# A nanobody against a bacterial RelE-domain protein

A glutamate projects from a strand of this bacterial RelE-domain-containing protein, a negative charge among leucines and isoleucines. That strand, its neighbours and the nearby loops form the site for our nanobody.

Target sequence: MTYKLVLSDEVRKQLKKMDKHVGLMLAKDMKKRLDGLTNPRQIGKALTGQFKGLWRYRVGSYRVICHIIDDELVVLALEVGHRKEIYK

Starting nanobody sequence: QVQLVESGGGPVEAGGSLRLSCAASGRTSDIRLMAWFRQAPGKEREFLSVLYWDTGISSIADSVKGRFTMSRDPAKITVYLQMNGLKPEDTAVYYCAARPKSRSFFSDPGEDYYDWGQGTQVTVSS

A model of the two together, with the target as the first chain:
Amino acid sequence: MTYKLVLSDEVRKQLKKMDKHVGLMLAKDMKKRLDGLTNPRQIGKALTGQFKGLWRYRVGSYRVICHIIDDELVVLALEVGHRKEIYK
Amino acid sequence: QVQLVESGGGPVEAGGSLRLSCAASGRTSDIRLMAWFRQAPGKEREFLSVLYWDTGISSIADSVKGRFTMSRDPAKITVYLQMNGLKPEDTAVYYCAARPKSRSFFSDPGEDYYDWGQGTQVTVSS
């Protein structure tokens, strides 16, 4: 069975605030990387500590925080961030 | 900031059930996620469940799947943790946590990423 990528309202707002071409490309790249996965945990990084239960993915120069919802077969993108603007 | 008050903990016999509640107040219109954690004495805080507020969809950690469920009442701005088939190893302080939309997951790791409740004690006797 495959998981569907779903973008939260917050991610949709983030994409709309970006330069138009960057936002469209990021949305396309997220779909290519995260939509239709059979095992979304294989390519993501499980977060630890107070973010345990959430997952982080690399999509080009961006990182995407996701909630994996197994009962619905959904990878829900909660936030995107550019690697240059995030604290490691 | 969101203030969180847990309730519903207490003593319970093995095999029993409890329902924990967590009522949120303050800037609740900005809540992105709510979550349950627990911490047993001498152990690290353990993730139990998370609920995405706008849809009410939740997921449960594998260690308690089938026994614990998370739900919400959006009118009361409250989440619940229904705990069935309780075992002595479930004894812990149970914490409610909230992540507001205004607080980025990519913030400085020296800052608290969740607003935390005070915790409620669950004690399961054999």

All structures and outcomes here are computed from models, not measured. Numbering is sequential along each chain rather than by an antibody scheme.

The glutamate is the target's Glu79. At the start, the binder meets it with Arg32 from CDR1 and Ser104 from CDR3, while the binder's Phe105 and Phe106 lie against the surrounding surface. CDR2 covers the target's His67, Ile69, Leu76 and Leu78. Each variant is compared with the reference, the best design up to that point.

## 1. R99S

The predicted effect of R99S, in CDR3, on binding is favorable. Arg99 rests against the target's Phe51, whereas serine makes no lasting contact. Elsewhere, the binder's Lys65 gains a salt bridge to target Asp70, and the backbone of binder Glu111 gains a hydrogen bond to target Gln50. Removing the long side chain may let the nanobody settle differently. This variant becomes the reference.

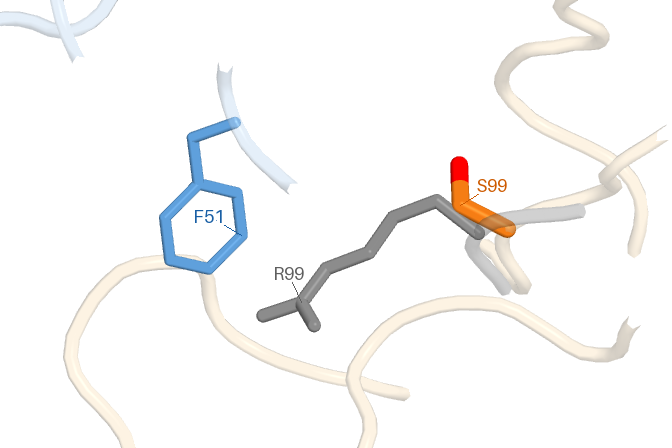
R99S near the target's Phe51, with the old side chain in gray, the new one in orange and target residues in blue. Throughout, dashed lines are the polar contacts of just the one model drawn; the discussion ignores those that don't recur across predictions.

## 2. S58V

The S58V variant, altered in CDR2, shows reduced binding in the model. Ser58 only grazes the target's His67 and Ile69, and valine keeps no regular contact, so its extra nonpolar surface finds no partner. Such marginal contacts do not really explain the loss. Serine stays.

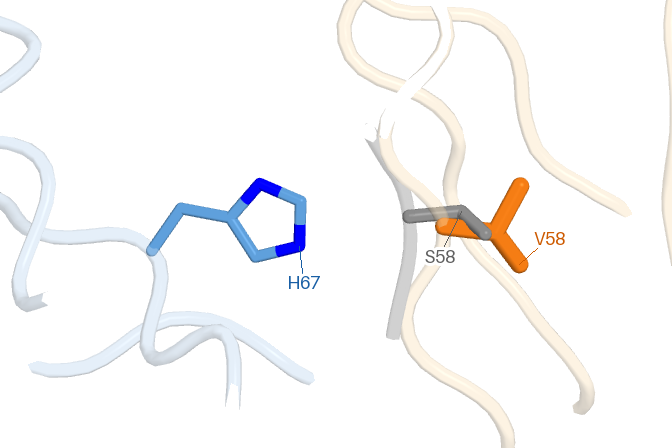
S58V beside the target's His67.

## 3. Y113K

Should the binder carry Y113K in CDR3, its affinity is expected to hold steady. Lysine preserves the backbone hydrogen bond to the target's Gln50 and still leans on Phe51, so the ring seems dispensable. Other contacts shuffle: binder Tyr52 gains a hydrogen bond to target His67, while binder Leu33 leaves target Leu54 and Leu78. The reference is unchanged.

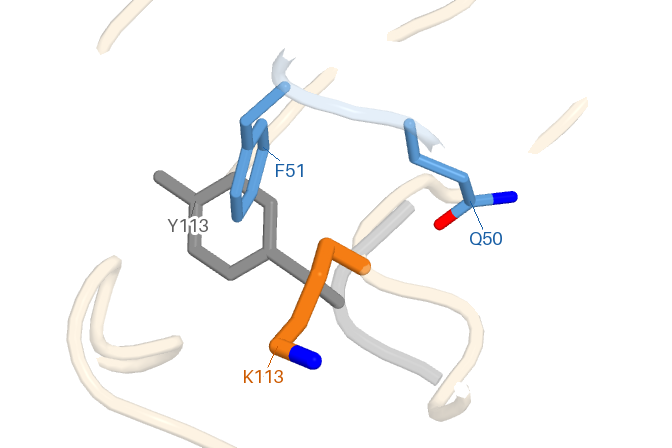
Y113K with the target's Gln50 and Phe51.

## 4. Y52N

The computed effect of Y52N, in CDR2, on binding is neutral. Tyr52 lies against the target's Ser8, Leu76 and Leu78 and hydrogen-bonds to Glu10. The shorter asparagine retains only Leu76, which suggests that the tyrosine's wider reach brings little net benefit. The swap is not adopted here.

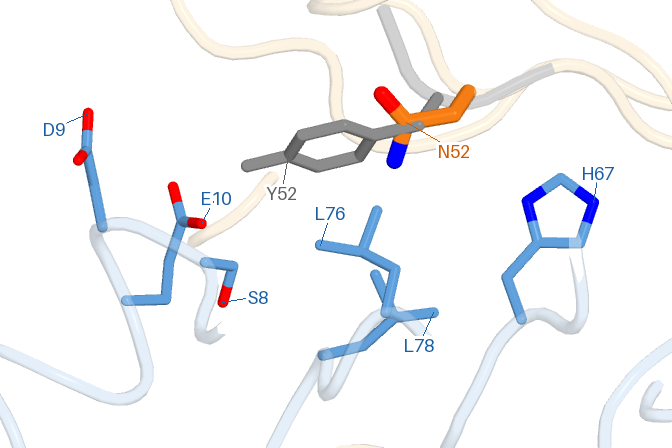
Y52N among the target's Ser8, Asp9, Glu10, His67, Leu76 and Leu78.

## 5. L33R

The L33R variant, in CDR1, shows sharply reduced predicted binding. Leu33 nestles against the target's Leu54 and Leu78, and with arginine the complex cannot be placed reliably. A long, charged side chain is plausibly a poor fit for this greasy spot. Leucine stays.

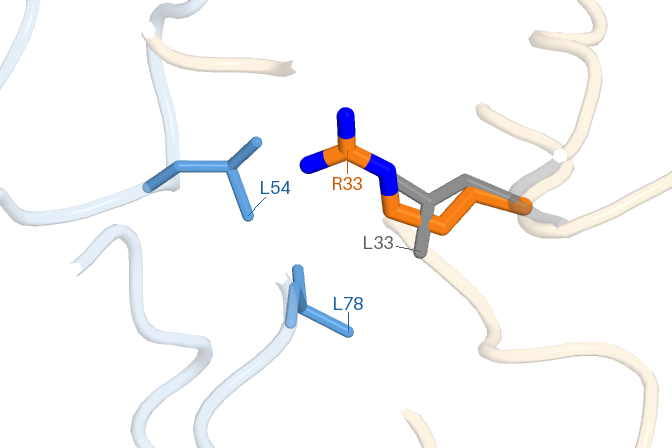
L33R laid onto the earlier design's pose, with the target's Leu54 and Leu78.

## 6. S104Y

Should the binder carry S104Y in CDR3, its affinity is predicted to fall steeply. Ser104 hydrogen-bonds to the target's Glu79, but the tyrosine variant has no dependable binding geometry. Tyrosine also has a hydroxyl, though probably too far from the backbone to serve the same purpose. The reference stands.

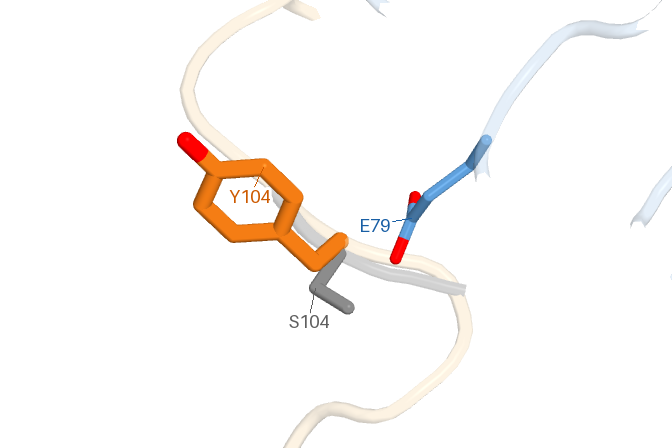
S104Y next to the target's Glu79.

## 7. V50Q and F105K

The modelled effect of V50Q in CDR2 with F105K in CDR3 is strongly detrimental to binding. Val50 touches the target's His67. Phe105 sits among target Phe51, Leu54, Ile65, Leu78 and Glu79, with a backbone hydrogen bond to that glutamate. The variant's placement is uncertain. Putting a charge into a largely hydrophobic pocket is an obvious suspect, but the swaps cannot be separated, and neither is kept.

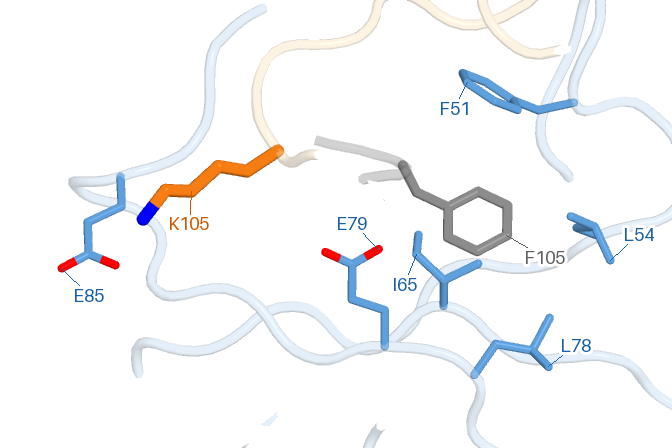
F105K laid onto the earlier design's pose, amid the target's Phe51, Leu54, Ile65, Leu78, Glu79 and Glu85.

## 8. L33P

The L33P variant shows greatly reduced binding in the prediction. Proline gives up the CDR1 leucine's contacts with target Leu54 and Leu78. The binder's Arg32 also loses its salt bridge to target Glu79, and framework Phe47 leaves target Lys52 and Gly53. New contacts with target Glu10 and His67 do not compensate.

Since Y113K loses the same leucine contacts harmlessly, I suspect that Leu33 also supports the shape of its loop, which either proline or arginine could disturb. It stays.

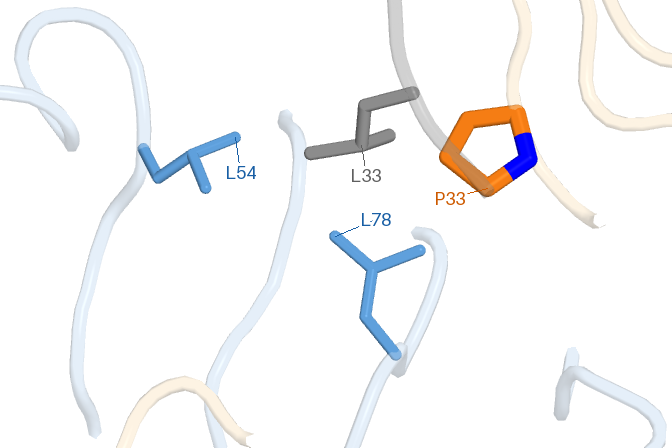
L33P facing the target's Leu54 and Leu78.

## 9. R103Q

With R103Q in CDR3, affinity is expected to fall. Arg103 just brushes the target's Glu79, and glutamine has no persistent partner, although the backbone of binder Pro109 gains a hydrogen bond to target Gln50. A positive charge near the glutamate may help even without a firm salt bridge. Arginine is retained.

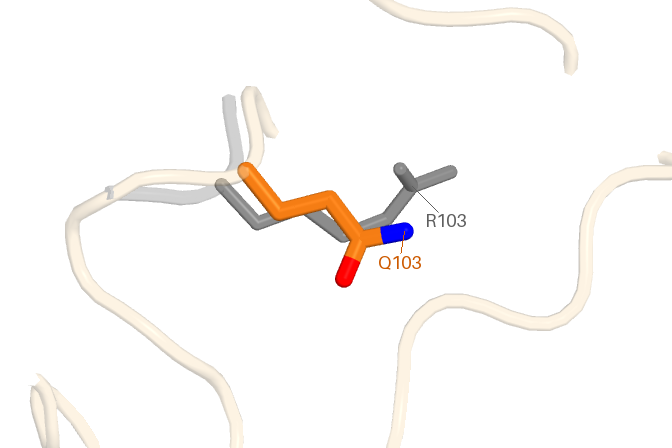
Close-up of R103Q, with no target residue near enough to be drawn.

## 10. Y52S and S104M

The predicted effect of Y52S in CDR2 with S104M in CDR3 is severely detrimental to binding. No trustworthy pose emerges. Serine lacks the tyrosine's reach across target Leu76 and Leu78, and methionine has no hydroxyl to offer target Glu79. Earlier single swaps point toward position 104, but this pair cannot settle the matter. Both are dropped.

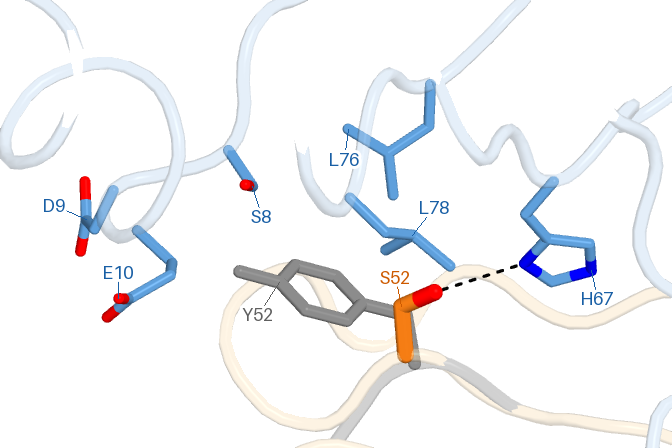
Y52S with the target's Ser8, Asp9, Glu10, His67, Leu76 and Leu78.

## 11. R32E and D108V

The variant combining R32E in CDR1 and D108V in CDR3 shows much weaker predicted binding. Arg32 forms a salt bridge with the target's Glu79, while Asp108 scarcely reaches target Tyr87. The new complex is too uncertain to read. Charge reversal could turn attraction into repulsion, though the valine may contribute too. Neither swap is carried forward.

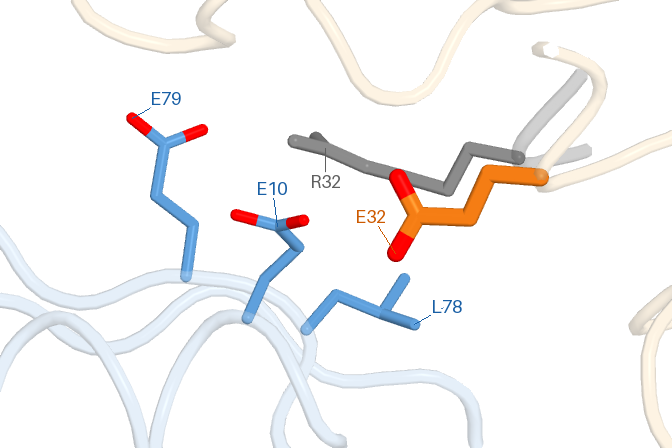
R32E near the target's Glu10, Leu78 and Glu79.

## 12. S104L and F106A

Should CDR3 carry both S104L and F106A, affinity is predicted to drop heavily. Again the model finds no convincing arrangement. Leucine cannot make the serine's side-chain hydrogen bond to target Glu79. Alanine removes a ring that spreads over target Arg63, Ile65, Glu79, Val80, Gly81 and Ile86. Either loss might suffice, and the reference stands.

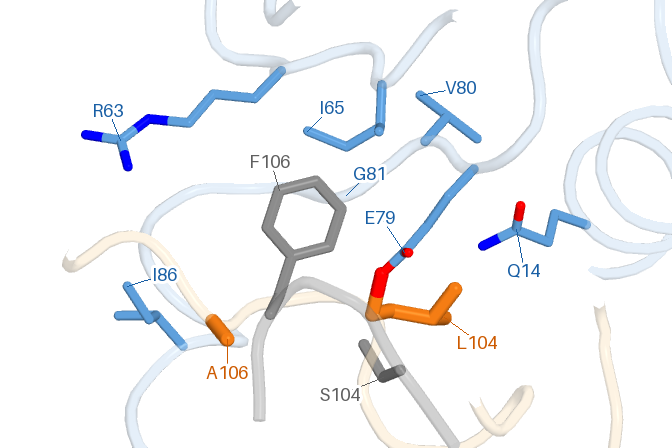
F106A and S104L with the target's Gln14, Arg63, Ile65, Glu79, Val80, Gly81 and Ile86.

## 13. I57L

The computed effect of I57L, in CDR2, on binding is strongly favorable. Isoleucine touches the target's Ile69; leucine keeps that contact and also reaches Glu72. The two side chains are isomers, but leucine branches farther from the backbone and presumably fits this edge of the site better. The added contact seems a modest explanation for so large a gain. This variant, which retains R99S, becomes the reference.

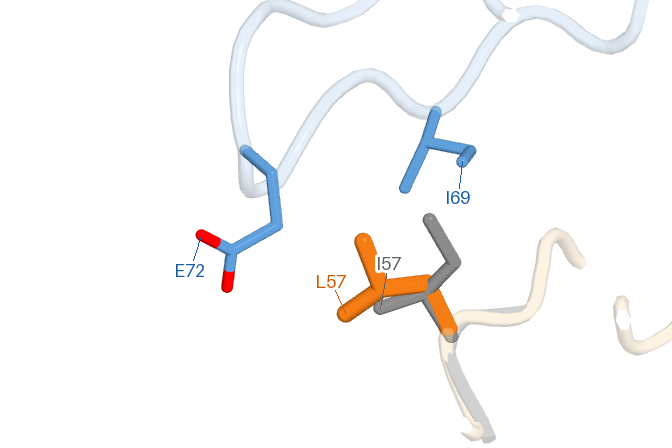
I57L against the target's Ile69 and Glu72.

## 14. S104Y

On the new reference, the S104Y variant again shows greatly reduced predicted binding. This time the contacts can be read: tyrosine lies against the target's Glu79 without the serine's hydrogen bond. The binder's Lys101 also loses a salt bridge to target Glu10, so the bulky ring may be displacing nearby parts of CDR3. Serine stays.

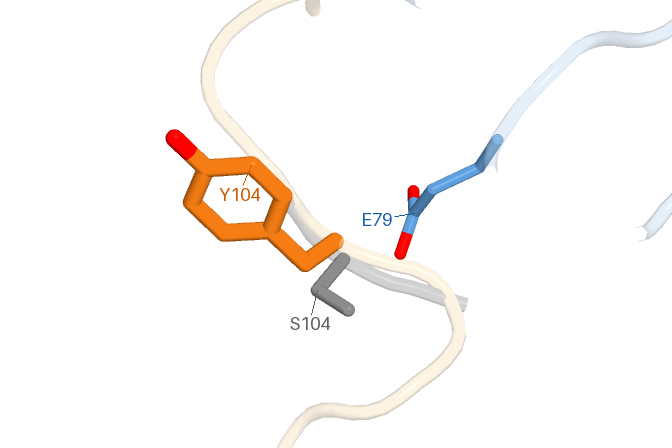
S104Y alongside the target's Glu79.

## 15. E111L

With E111L in CDR3, affinity is expected to stay about the same. Both residues hydrogen-bond to the target's Gln50 through the backbone, which probably explains why a charged side chain and a hydrophobic one do equally well. The reference keeps glutamate.

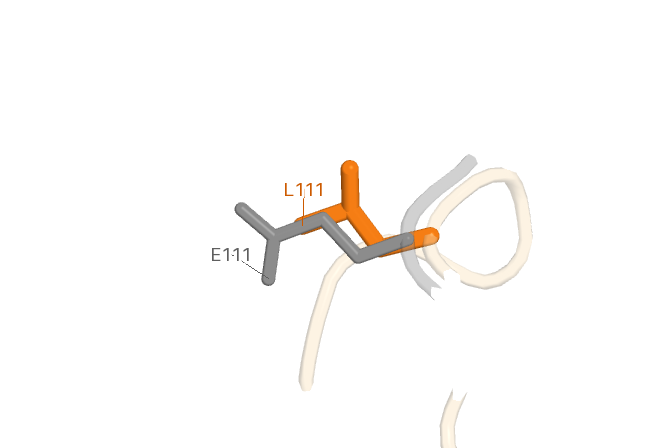
Close-up of E111L, with no target residue within drawing distance.

## 16. D54P and S104P

The modelled effect of D54P in CDR2 with S104P in CDR3 is detrimental to binding. Asp54 sits near the like charges of target Asp9 and Glu10, and proline removes that opposition without adding a contact. Pro104 only skims target Glu79, losing the hydrogen bond. The backbone of binder Phe106 gains a bond to that glutamate, but the salt bridge from binder Lys101 to target Glu10 disappears. Any benefit from removing the aspartate could be masked, and neither swap is kept.

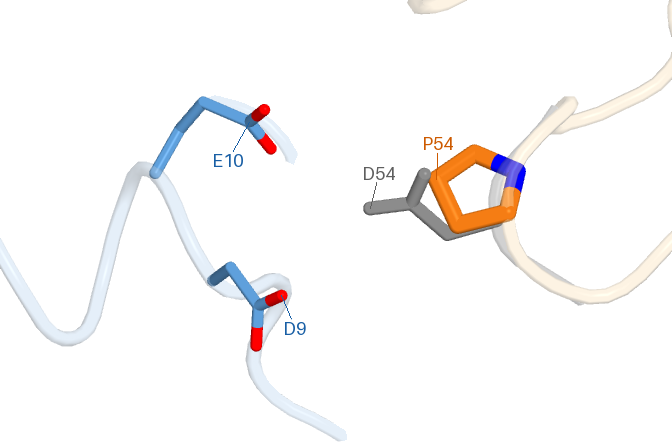
D54P near the target's Asp9 and Glu10.

## 17. Y52N and Y113G

The variant pairing Y52N in CDR2 with Y113G in CDR3 shows improved predicted binding. Asn52 again keeps only target Leu76. Gly113 preserves the backbone hydrogen bond to target Gln50 but vacates Phe51, which the binder's Tyr114 now touches. Binder Leu33 loses contact with target Leu78.

Glycine may give its neighbour room to move in. However, Y52N is neutral only as tested on an earlier reference, and Y113G is never tested alone, so the credit belongs to the pair. Both are carried forward.

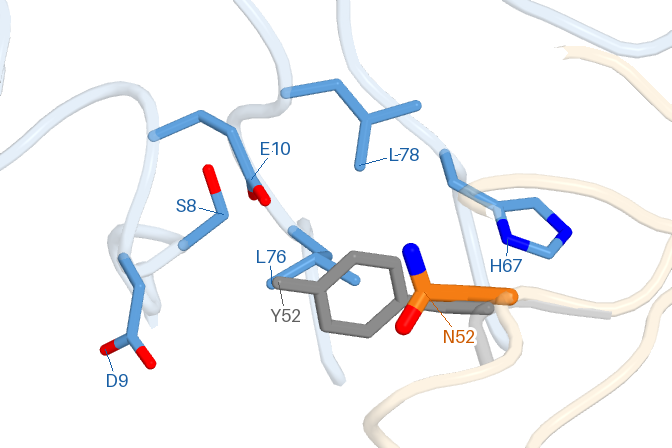
Y52N amid the target's Ser8, Asp9, Glu10, His67, Leu76 and Leu78.

## What this target wants from a binder

The best design carries Y52N, I57L, R99S and Y113G. It has a confidently modelled interface and is predicted to bind far better than the starting nanobody.

Final sequence: QVQLVESGGGPVEAGGSLRLSCAASGRTSDIRLMAWFRQAPGKEREFLSVLNWDTGLSSIADSVKGRFTMSRDPAKITVYLQMNGLKPEDTAVYYCAASPKSRSFFSDPGEDGYDWGQGTQVTVSS

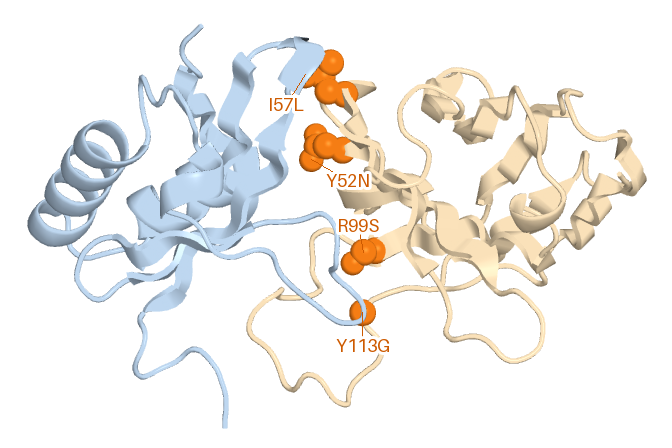
The whole final complex, with the target in pale blue, the binder in pale orange and side chains that differ from the start as orange spheres.

The predictions favor a CDR3 that grips the target's Glu79 and its hydrophobic surroundings. Binder position 104 appears to need a small hydrogen-bond donor, since every variant replacing the serine fares worse. Phe105 and Phe106 supply broad aromatic contacts and are worth keeping, although each is changed only alongside another swap.

Around that core, the models favor leucine at binder position 57, against target Ile69 and Glu72, and serine over arginine at 99. Salt bridges join binder Lys65 to target Asp70 and binder Lys101 to target Glu10. Positions 111 and 113 hold target Gln50 through their backbones and tolerate quite different side chains. Glycine at 113, paired with asparagine at 52, leaves binder Tyr114 to cover target Phe51.

The predictions argue against bulk at binder position 104, arginine or proline at 33, valine at 58 and glutamine in place of Arg103. More tentatively, they discourage a negative charge at 32, near the target's Glu79, and a lysine in the pocket that the binder's Phe105 fills.